# An antibody Fv against the chaperone NapD

The starting design is an antibody Fv directed at NapD from Hahella, and it sits across a largely helical surface. Heavy Tyr55 lies against target Leu26, Phe58, Thr62 and Leu65, while heavy Arg31 reaches target Asp61 and His64. CDR-H3 runs along target residues 66 to 69, and light-chain aromatics cover the helix bearing Gln17, Arg18 and Phe21.

Target sequence: MEQDEHIVSFLIQCAPQRVTFLSQQLHQPPTQEVTHSEHVGKIVVVMATTCRETVSNFLNDTPHLAGVYSVNLIYHHCERASELDRNMS

Starting design: VH: EVQLVESGGGLVQPGGSLRLSCAASGFTFSRSTMHWVRQAPGQGLEWVAYINVPYGATSYADSVKGRFTISADTSKNTAYLQMNSLRAEDTAVYYCAREPDGGGDPNPSLGLAYWGQGTLVTVSS VL: DIQMTQSPSSLSASVGDRVTITCRASQSIGNYLAWYQQKPGKAPKLLIYSATTLQSGVPSRFSGSRSGTDFTLTISSLQPEDFATYYCQQEGSSTYTFTFGQGTKVEIK

Modelled complex:
Amino acid sequence: MEQDEHIVSFLIQCAPQRVTFLSQQLHQPPTQEVTHSEHVGKIVVVMATTCRETVSNFLNDTPHLAGVYSVNLIYHHCERASELDRNMS
Amino acid sequence: EVQLVESGGGLVQPGGSLRLSCAASGFTFSRSTMHWVRQAPGQGLEWVAYINVPYGATSYADSVKGRFTISADTSKNTAYLQMNSLRAEDTAVYYCAREPDGGGDPNPSLGLAYWGQGTLVTVSS
Amino acid sequence: DIQMTQSPSSLSASVGDRVTITCRASQSIGNYLAWYQQKPGKAPKLLIYSATTLQSGVPSRFSGSRSGTDFTLTISSLQPEDFATYYCQQEGSSTYTFTFGQGTKVEIK
Repeated sequence: MEQDEHIVSFLIQCAPQRVTFLSQQLHQPPTQEVTHSEHVGKIVVVMATTCRETVSNFLNDTPHLAGVYSVNLIYHHCERASELDRNMS
Repeated sequence: EVQLVESGGGLVQPGGSLRLSCAASGFTFSRSTMHWVRQAPGQGLEWVAYINVPYGATSYADSVKGRFTISADTSKNTAYLQMNSLRAEDTAVYYCAREPDGGGDPNPSLGLAYWGQGTLVTVSS
Repeated sequence: DIQMTQSPSSLSASVGDRVTITCRASQSIGNYLAWYQQKPGKAPKLLIYSATTLQSGVPSRFSGSRSGTDFTLTISSLQPEDFATYYCQQEGSSTYTFTFGQGTKVEIK
């Protein structure tokens, strides 16, 4: 019954002129936060999900969006509900 | 070979509903951005909507917001346009179109390089 | 929505003529503009994307240029198969919409 929660951050490098458009496309559930720098063509996406496939699908699919140069995982924390309860004791 | 086949057009009364389908093949549908574009008889092209299939991001022209819904079913490689509260001015040939895969390209193509042959929707009493 | 104003709405020309069609965006869209050709009863065909880049398989007599928010499609020497209607389209800049111009019909003189 316990689920792992994945909290992940991705760095997307892309054409600077695509940053605003791509940020809108990527700001969809389960994405929690999108931060971007238009001048340097970078987007940071933070998501939280209980589905590991969502993380791998993001890595596999996002490089194929027009204007994306690369997608890199820059932070991945996997936490179980039981581990969260132990931290509170 | 990329193919897009629209279906579901027909005659409908004002206030009615239709659902258009765009069956896709020859490319990875689950990574695509799909568009609907319409053309009223004797008129120019009007962009209607897009869906970014992998992430579900959508956008609509002001003329159809609140009445039309674009969606996609990756298990069927099909995009849909649900059209509600139809009006006479919605009469048009409806095309589906696809952006090419532009990943990794420093000068990405956003043009609609692939089009279906269209399906006619007629809204008339 | 971003408005795309295309001119002229129609023109008459002879084979061999240089033809120029313009499109103006109501606000900055960068290079995100495409040009299409459409013949009666057919789906549109992409000619130019990113303002200046020729789509694969399109003859080199077609070219695109940009000056600020003004965009131009040029046909250097009109051929019989070029009599058609031409559209510009902005490609999802800051408004996340893909607005077309109203079209330019190129007719035989």

Residues are numbered sequentially along each chain, without an antibody numbering scheme. All structures and binding effects here are computed, and none has been checked experimentally. The reference is the best design so far, initially the starting one.

## 1. Heavy P108I and L110N, light Y96F

Heavy Pro108 rests on target Ala66 and Gly67, heavy Leu110 on Arg18 and Ala66, and light Tyr96 on Thr20, Phe21 and Gln24. Predicted affinity is essentially unchanged, so the reference stays. Phe96 keeps the tyrosine's partners, suggesting the hydroxyl is dispensable. Both heavy positions loosen, perhaps offset by a new backbone hydrogen bond between light Glu91 and target Arg18.

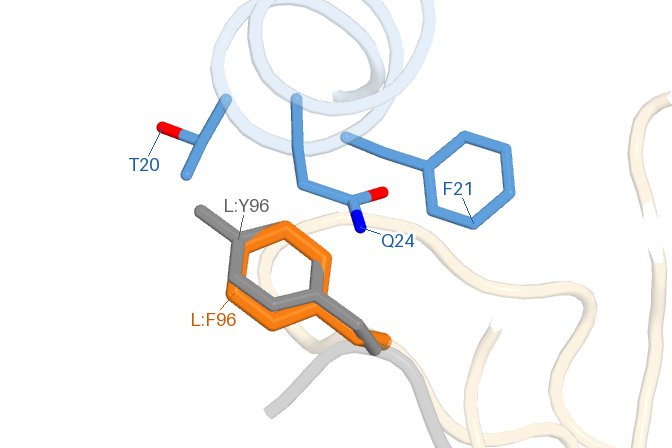
Light Y96F beside target Thr20, Phe21 and Gln24, with the old side chain gray, the new one orange and the target blue. Each close-up shows one of several predicted models, with close polar atoms joined by dashes; the text counts only contacts that most of the models share.

## 2. Heavy Y55V and D101L

Tyr55 fills its hydrophobic site and hydrogen-bonds to target Thr62, whereas Asp101 only grazes His64. The pair is predicted to impair binding and is dropped. No reliable placement emerges. Valine probably lacks the tyrosine's reach and certainly lacks its hydroxyl, though D101L may contribute.

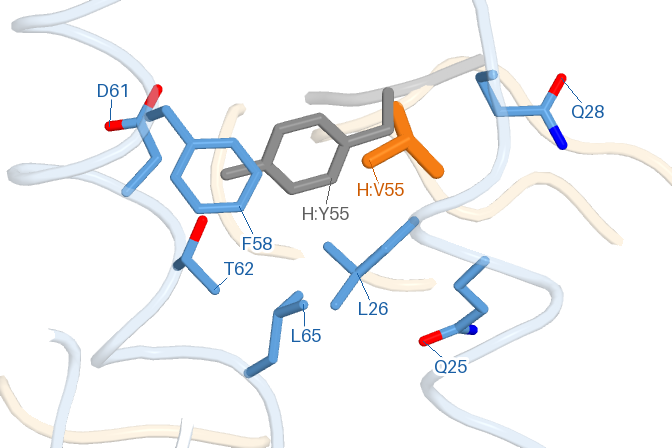
Heavy Y55V, overlaid on the reference pose, near target Leu26, Phe58, Thr62 and Leu65.

## 3. Light S94D

Ser94, in CDR-L3, has no consistent partner on the target. The substitution is predicted to improve binding and enters the reference. Asp94 merely brushes target Thr20, which hardly explains the gain. The effect may be indirect, since backbone hydrogen bonds appear from heavy Gly103 to target His64 and from light Glu91 to Arg18.

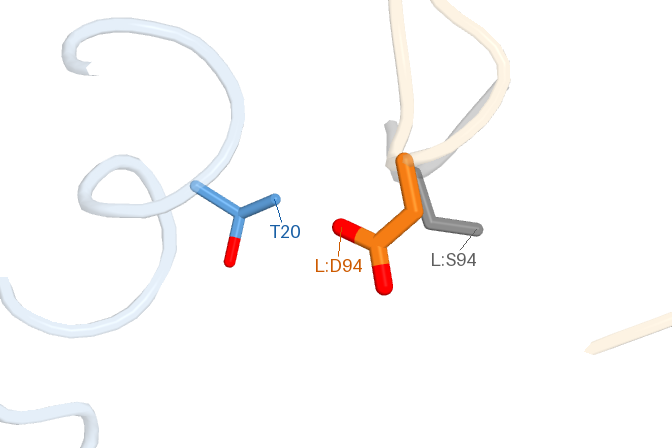
Light S94D beside target Thr20.

## 4. Heavy G102M, light G92I and D94Q

Heavy Gly102 skims target residues 64 to 67, light Gly92 lies near Arg18 and Phe21, and light Asp94 is at the rim by Thr20. Predicted affinity decreases sharply, and none is kept. The complex cannot be modeled with confidence. Crowding at light 92 or loss of the helpful aspartate could be responsible, but the effects cannot be separated.

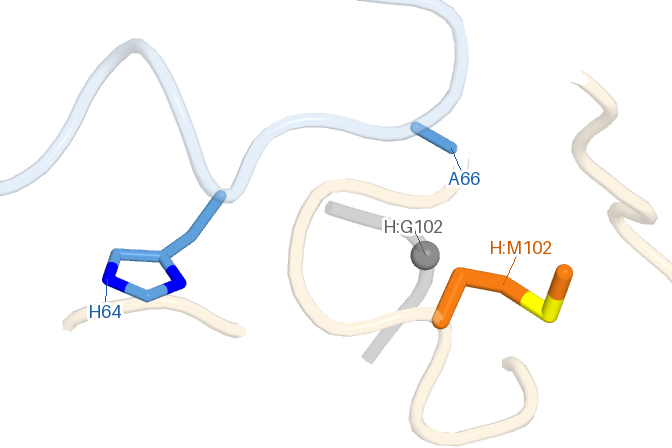
Heavy G102M with target His64 and Ala66.

## 5. Heavy G56E, D101K and L110G

Gly56 and Asp101 lightly contact target Gln28 and His64, respectively, while Leu110 lies against Arg18, Phe21 and Ala66. This set is expected to hurt badly and is discarded. With the pose uncertain, the cause is too: glycine removes a hydrophobic side chain, while the other substitutions add or reverse charge at the interface.

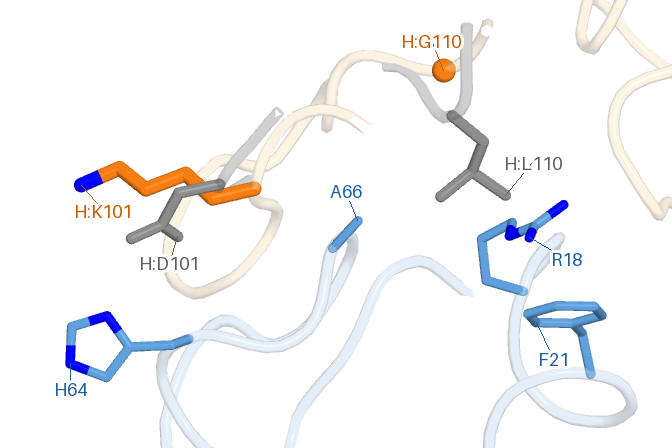
Heavy L110G and D101K, overlaid on the reference pose, with target Arg18, Phe21, His64 and Ala66.

## 6. Heavy Y55N

Tyr55 still bonds to target Thr62 and contacts Leu26, Gln28, Phe58 and Leu65. Asparagine is predicted to impair binding, so tyrosine stays. The Fv adopts a different pose, with Asn55 hydrogen-bonding to the backbone of target Pro63 and Val68. Together with the valine result, this suggests that the large ring anchors the original orientation.

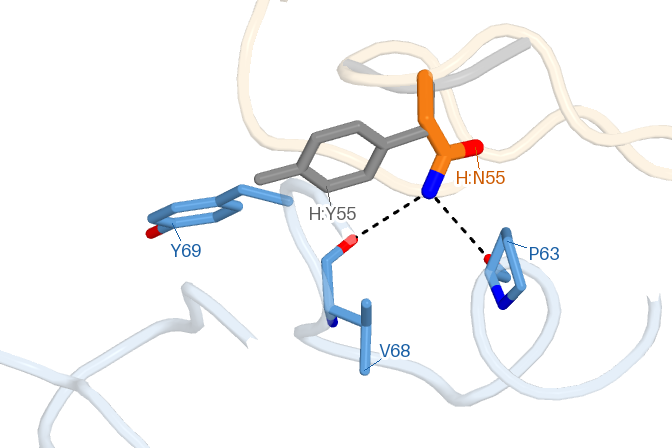
Heavy Y55N with target Pro63, Val68 and Tyr69, the old binder overlaid on the new pose.

## 7. Heavy R31L and D101I, light Y32I

Heavy Arg31 forms a salt bridge with target Asp61 and a hydrogen bond with His64, which heavy Asp101 also approaches. Light Tyr32 bonds to target Gln17 and leans on Arg18. Predicted affinity decreases, leaving the reference in place. The model settles on no clear pose, possibly because aliphatic replacements remove polar contacts from both chains at once.

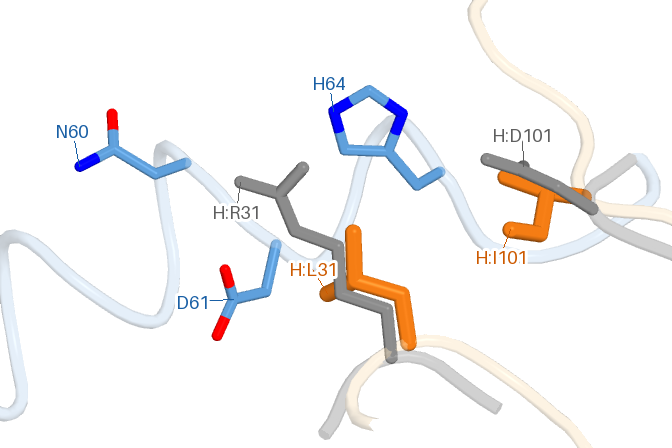
Heavy R31L and D101I near target Asn60, Asp61 and His64.

## 8. Heavy R31L

Here only Arg31 changes, the partner of target Asp61 and His64. Leucine is expected to hurt severely and is not retained. No dependable complex results. With CDR-H3 as it stands, the arginine's polar contacts seem necessary to secure this edge.

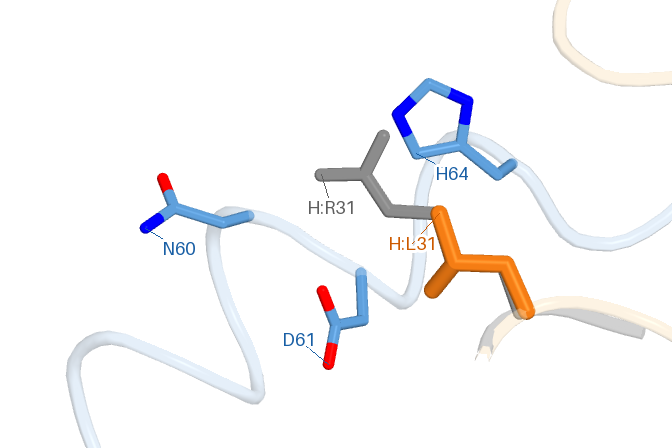
Heavy R31L near target Asn60, Asp61 and His64.

## 9. Heavy Y50S, light Y32W

Heavy Tyr50 contacts target Phe21 and hydrogen-bonds to Gln24 and Gln25, and light Tyr32 covers Gln17 and Arg18. Together the substitutions are predicted to impair binding, and both are dropped. The placement is unresolved. Serine may leave Phe21 poorly covered, or tryptophan may be too bulky beside Arg18.

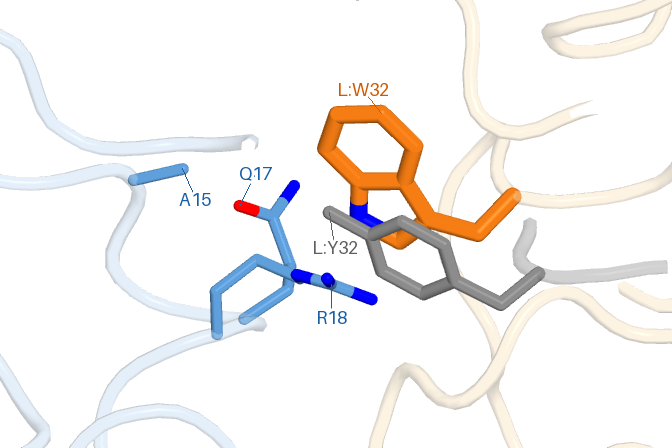
Light Y32W near target Ala15, Gln17 and Arg18.

## 10. Heavy R31N

A shorter, neutral amide replaces the arginine that engages target Asp61 and His64. Predicted affinity decreases steeply, so Arg31 remains. Again the pose is unreliable. Polarity alone appears insufficient in this background, since asparagine has neither the length nor the charge for the salt bridge.

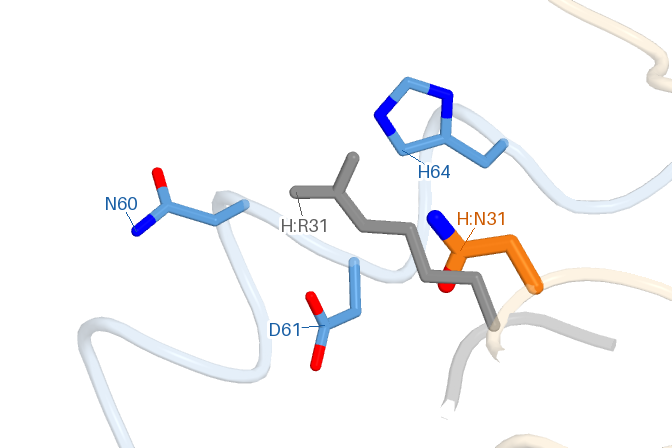
Heavy R31N near target Asn60, Asp61 and His64.

## 11. Heavy N52S, light Y32A and Y96H

Heavy Asn52 hydrogen-bonds to target Gln25, light Tyr32 contacts Gln17 and Arg18, and light Tyr96 spans Thr20, Phe21 and Gln24. The combination is expected to help and becomes the reference. Ser52 keeps the Gln25 bond, His96 adds one to Gln24, and Ala32 retains contact with Gln17. Heavy Glu99 now forms a salt bridge with target Arg18. Removing the Tyr32 ring may let the arginine reach it, although no design isolates that substitution.

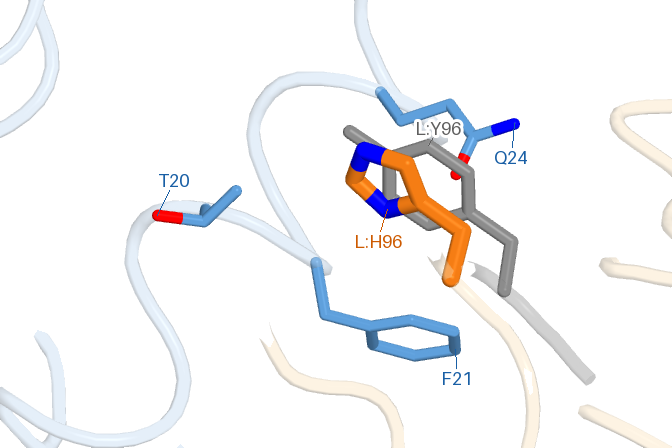
Light Y96H with target Thr20, Phe21 and Gln24.

## 12. Heavy L110I, light G30T

Heavy Leu110 touches target Gln17, Arg18 and Ala66, while light Gly30 has no persistent contact. Predicted affinity increases, and both are carried forward. Ile110 sits against target Arg18 and Gly67. Thr30 just reaches Gln17, which neighboring light Asn31 now contacts too. Either a better hydrophobic fit or closer CDR-L1 packing could account for the gain.

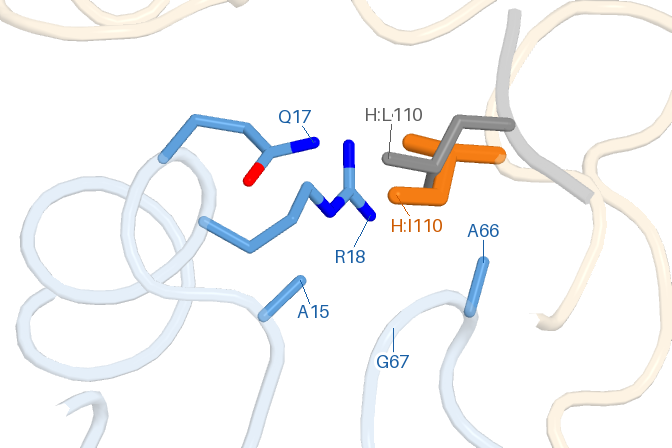
Heavy L110I with target Ala15, Gln17, Arg18, Ala66 and Gly67.

## 13. Heavy G103F, light F98T

Heavy Gly103 makes a main-chain hydrogen bond with target Pro63, and light Phe98 lies against Phe21. These substitutions are expected to hurt, and neither is kept. Phe103 contacts Pro63 and His64, but the backbone bonds from heavy 102 and 103 disappear, and Thr98 loses touch with the target. The added ring apparently cannot repay those losses.

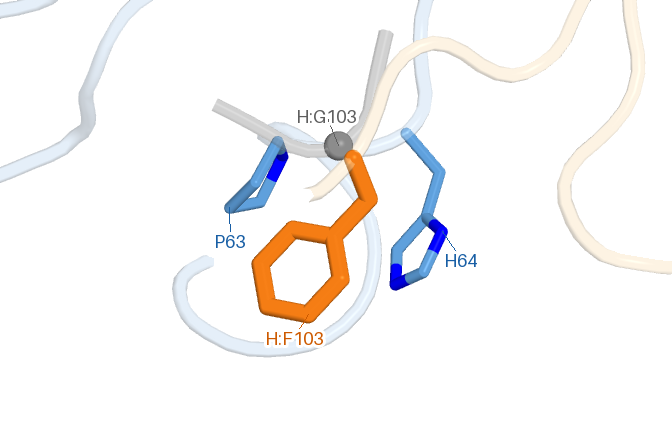
Heavy G103F beside target Pro63 and His64.

## 14. Heavy Y50L, E99A and G103V

Tyr50 contacts target Phe21, Glu99 pairs with Arg18, and Gly103 bonds to the Pro63 backbone. This design is predicted to impair binding greatly and is set aside. It yields no trustworthy pose. Alanine cannot form the salt bridge, leucine lacks the ring, and valine restricts the backbone, so any could contribute.

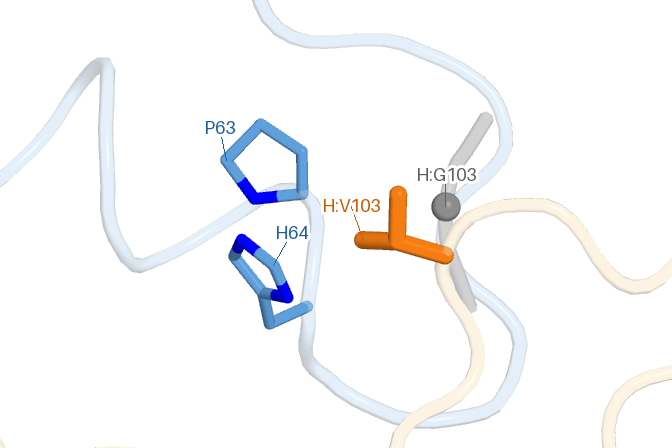
Heavy G103V beside target Pro63 and His64.

## 15. Heavy G104Y

Gly104 passes loosely by target Pro63 and Tyr69. Tyrosine leaves predicted affinity about level, and the reference is unchanged. The new side chain rests on Pro63 and hydrogen-bonds to the backbone of target Leu59. There seems to be room for it, but the contacts do not explain why it brings no benefit.

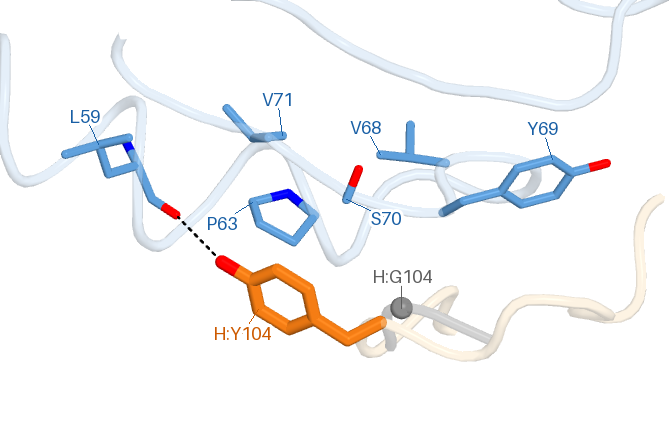
Heavy G104Y among target Leu59, Pro63, Val68, Tyr69, Ser70 and Val71.

## 16. Heavy R31L, D101V and G102W

All three positions meet target His64: Arg31 and Asp101 hydrogen-bond to it, and Gly102 pairs with its backbone. Arg31 also bridges to Asp61. The set is predicted to improve binding and becomes the reference. Trp102 keeps the backbone bond and spreads across target His64, Ala66, Gly67, Val68 and Tyr69. Val101 contacts His64, and Leu31 stays against Asp61 and His64 without a salt bridge. R31L was costly alone, so the new CDR-H3 packing plausibly takes over the arginine's role, though individual contributions are unresolved.

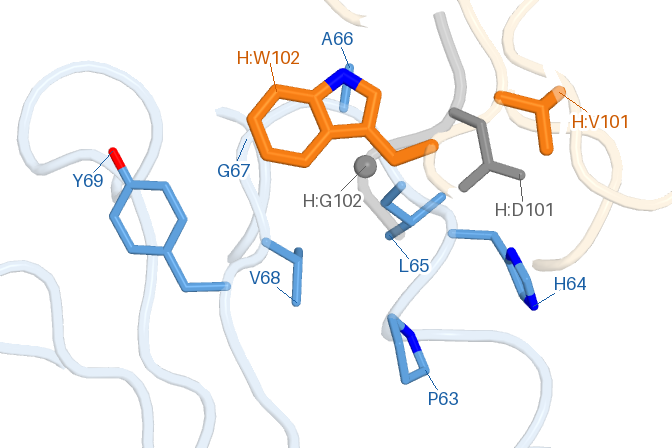
Heavy G102W and D101V along target residues Pro63 through Tyr69.

## What the target wants

Design 16 is the best overall, with a confidently modeled interface and far higher predicted affinity than the start. It carries heavy R31L, N52S, D101V, G102W and L110I, and light G30T, Y32A, S94D and Y96H.

Final design: VH: EVQLVESGGGLVQPGGSLRLSCAASGFTFSLSTMHWVRQAPGQGLEWVAYISVPYGATSYADSVKGRFTISADTSKNTAYLQMNSLRAEDTAVYYCAREPVWGGDPNPSIGLAYWGQGTLVTVSS VL: DIQMTQSPSSLSASVGDRVTITCRASQSITNALAWYQQKPGKAPKLLIYSATTLQSGVPSRFSGSRSGTDFTLTISSLQPEDFATYYCQQEGSDTHTFTFGQGTKVEIK

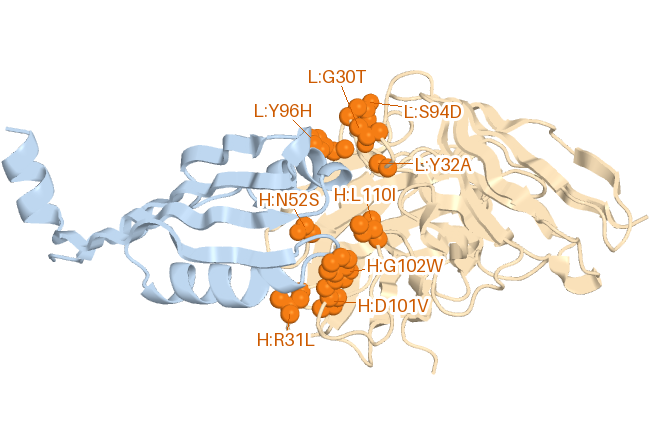
The final complex, with the target pale blue, the binder pale orange and side chains that differ from the start as orange spheres.

The predictions favor tyrosine at heavy 55, against target Leu26 and Leu65 and bonded to Thr62, and aromatics at heavy 50 and light 98 around Phe21. They favor heavy Glu99 opposite target Arg18, with isoleucine at heavy 110 and a small residue at light 32 nearby. Heavy Ser52 and light His96 suit target Gln25 and Gln24, and light Asp94 is expected to help from the rim.

Around target His64, the models prefer heavy Trp102 with Val101 and Leu31; without that CDR-H3 pair, heavy 31 should stay arginine. They argue against shrinking heavy Tyr55 and, less firmly because other substitutions came along, against replacing heavy Gly103, removing the heavy Glu99 charge or giving up the rings around target Phe21.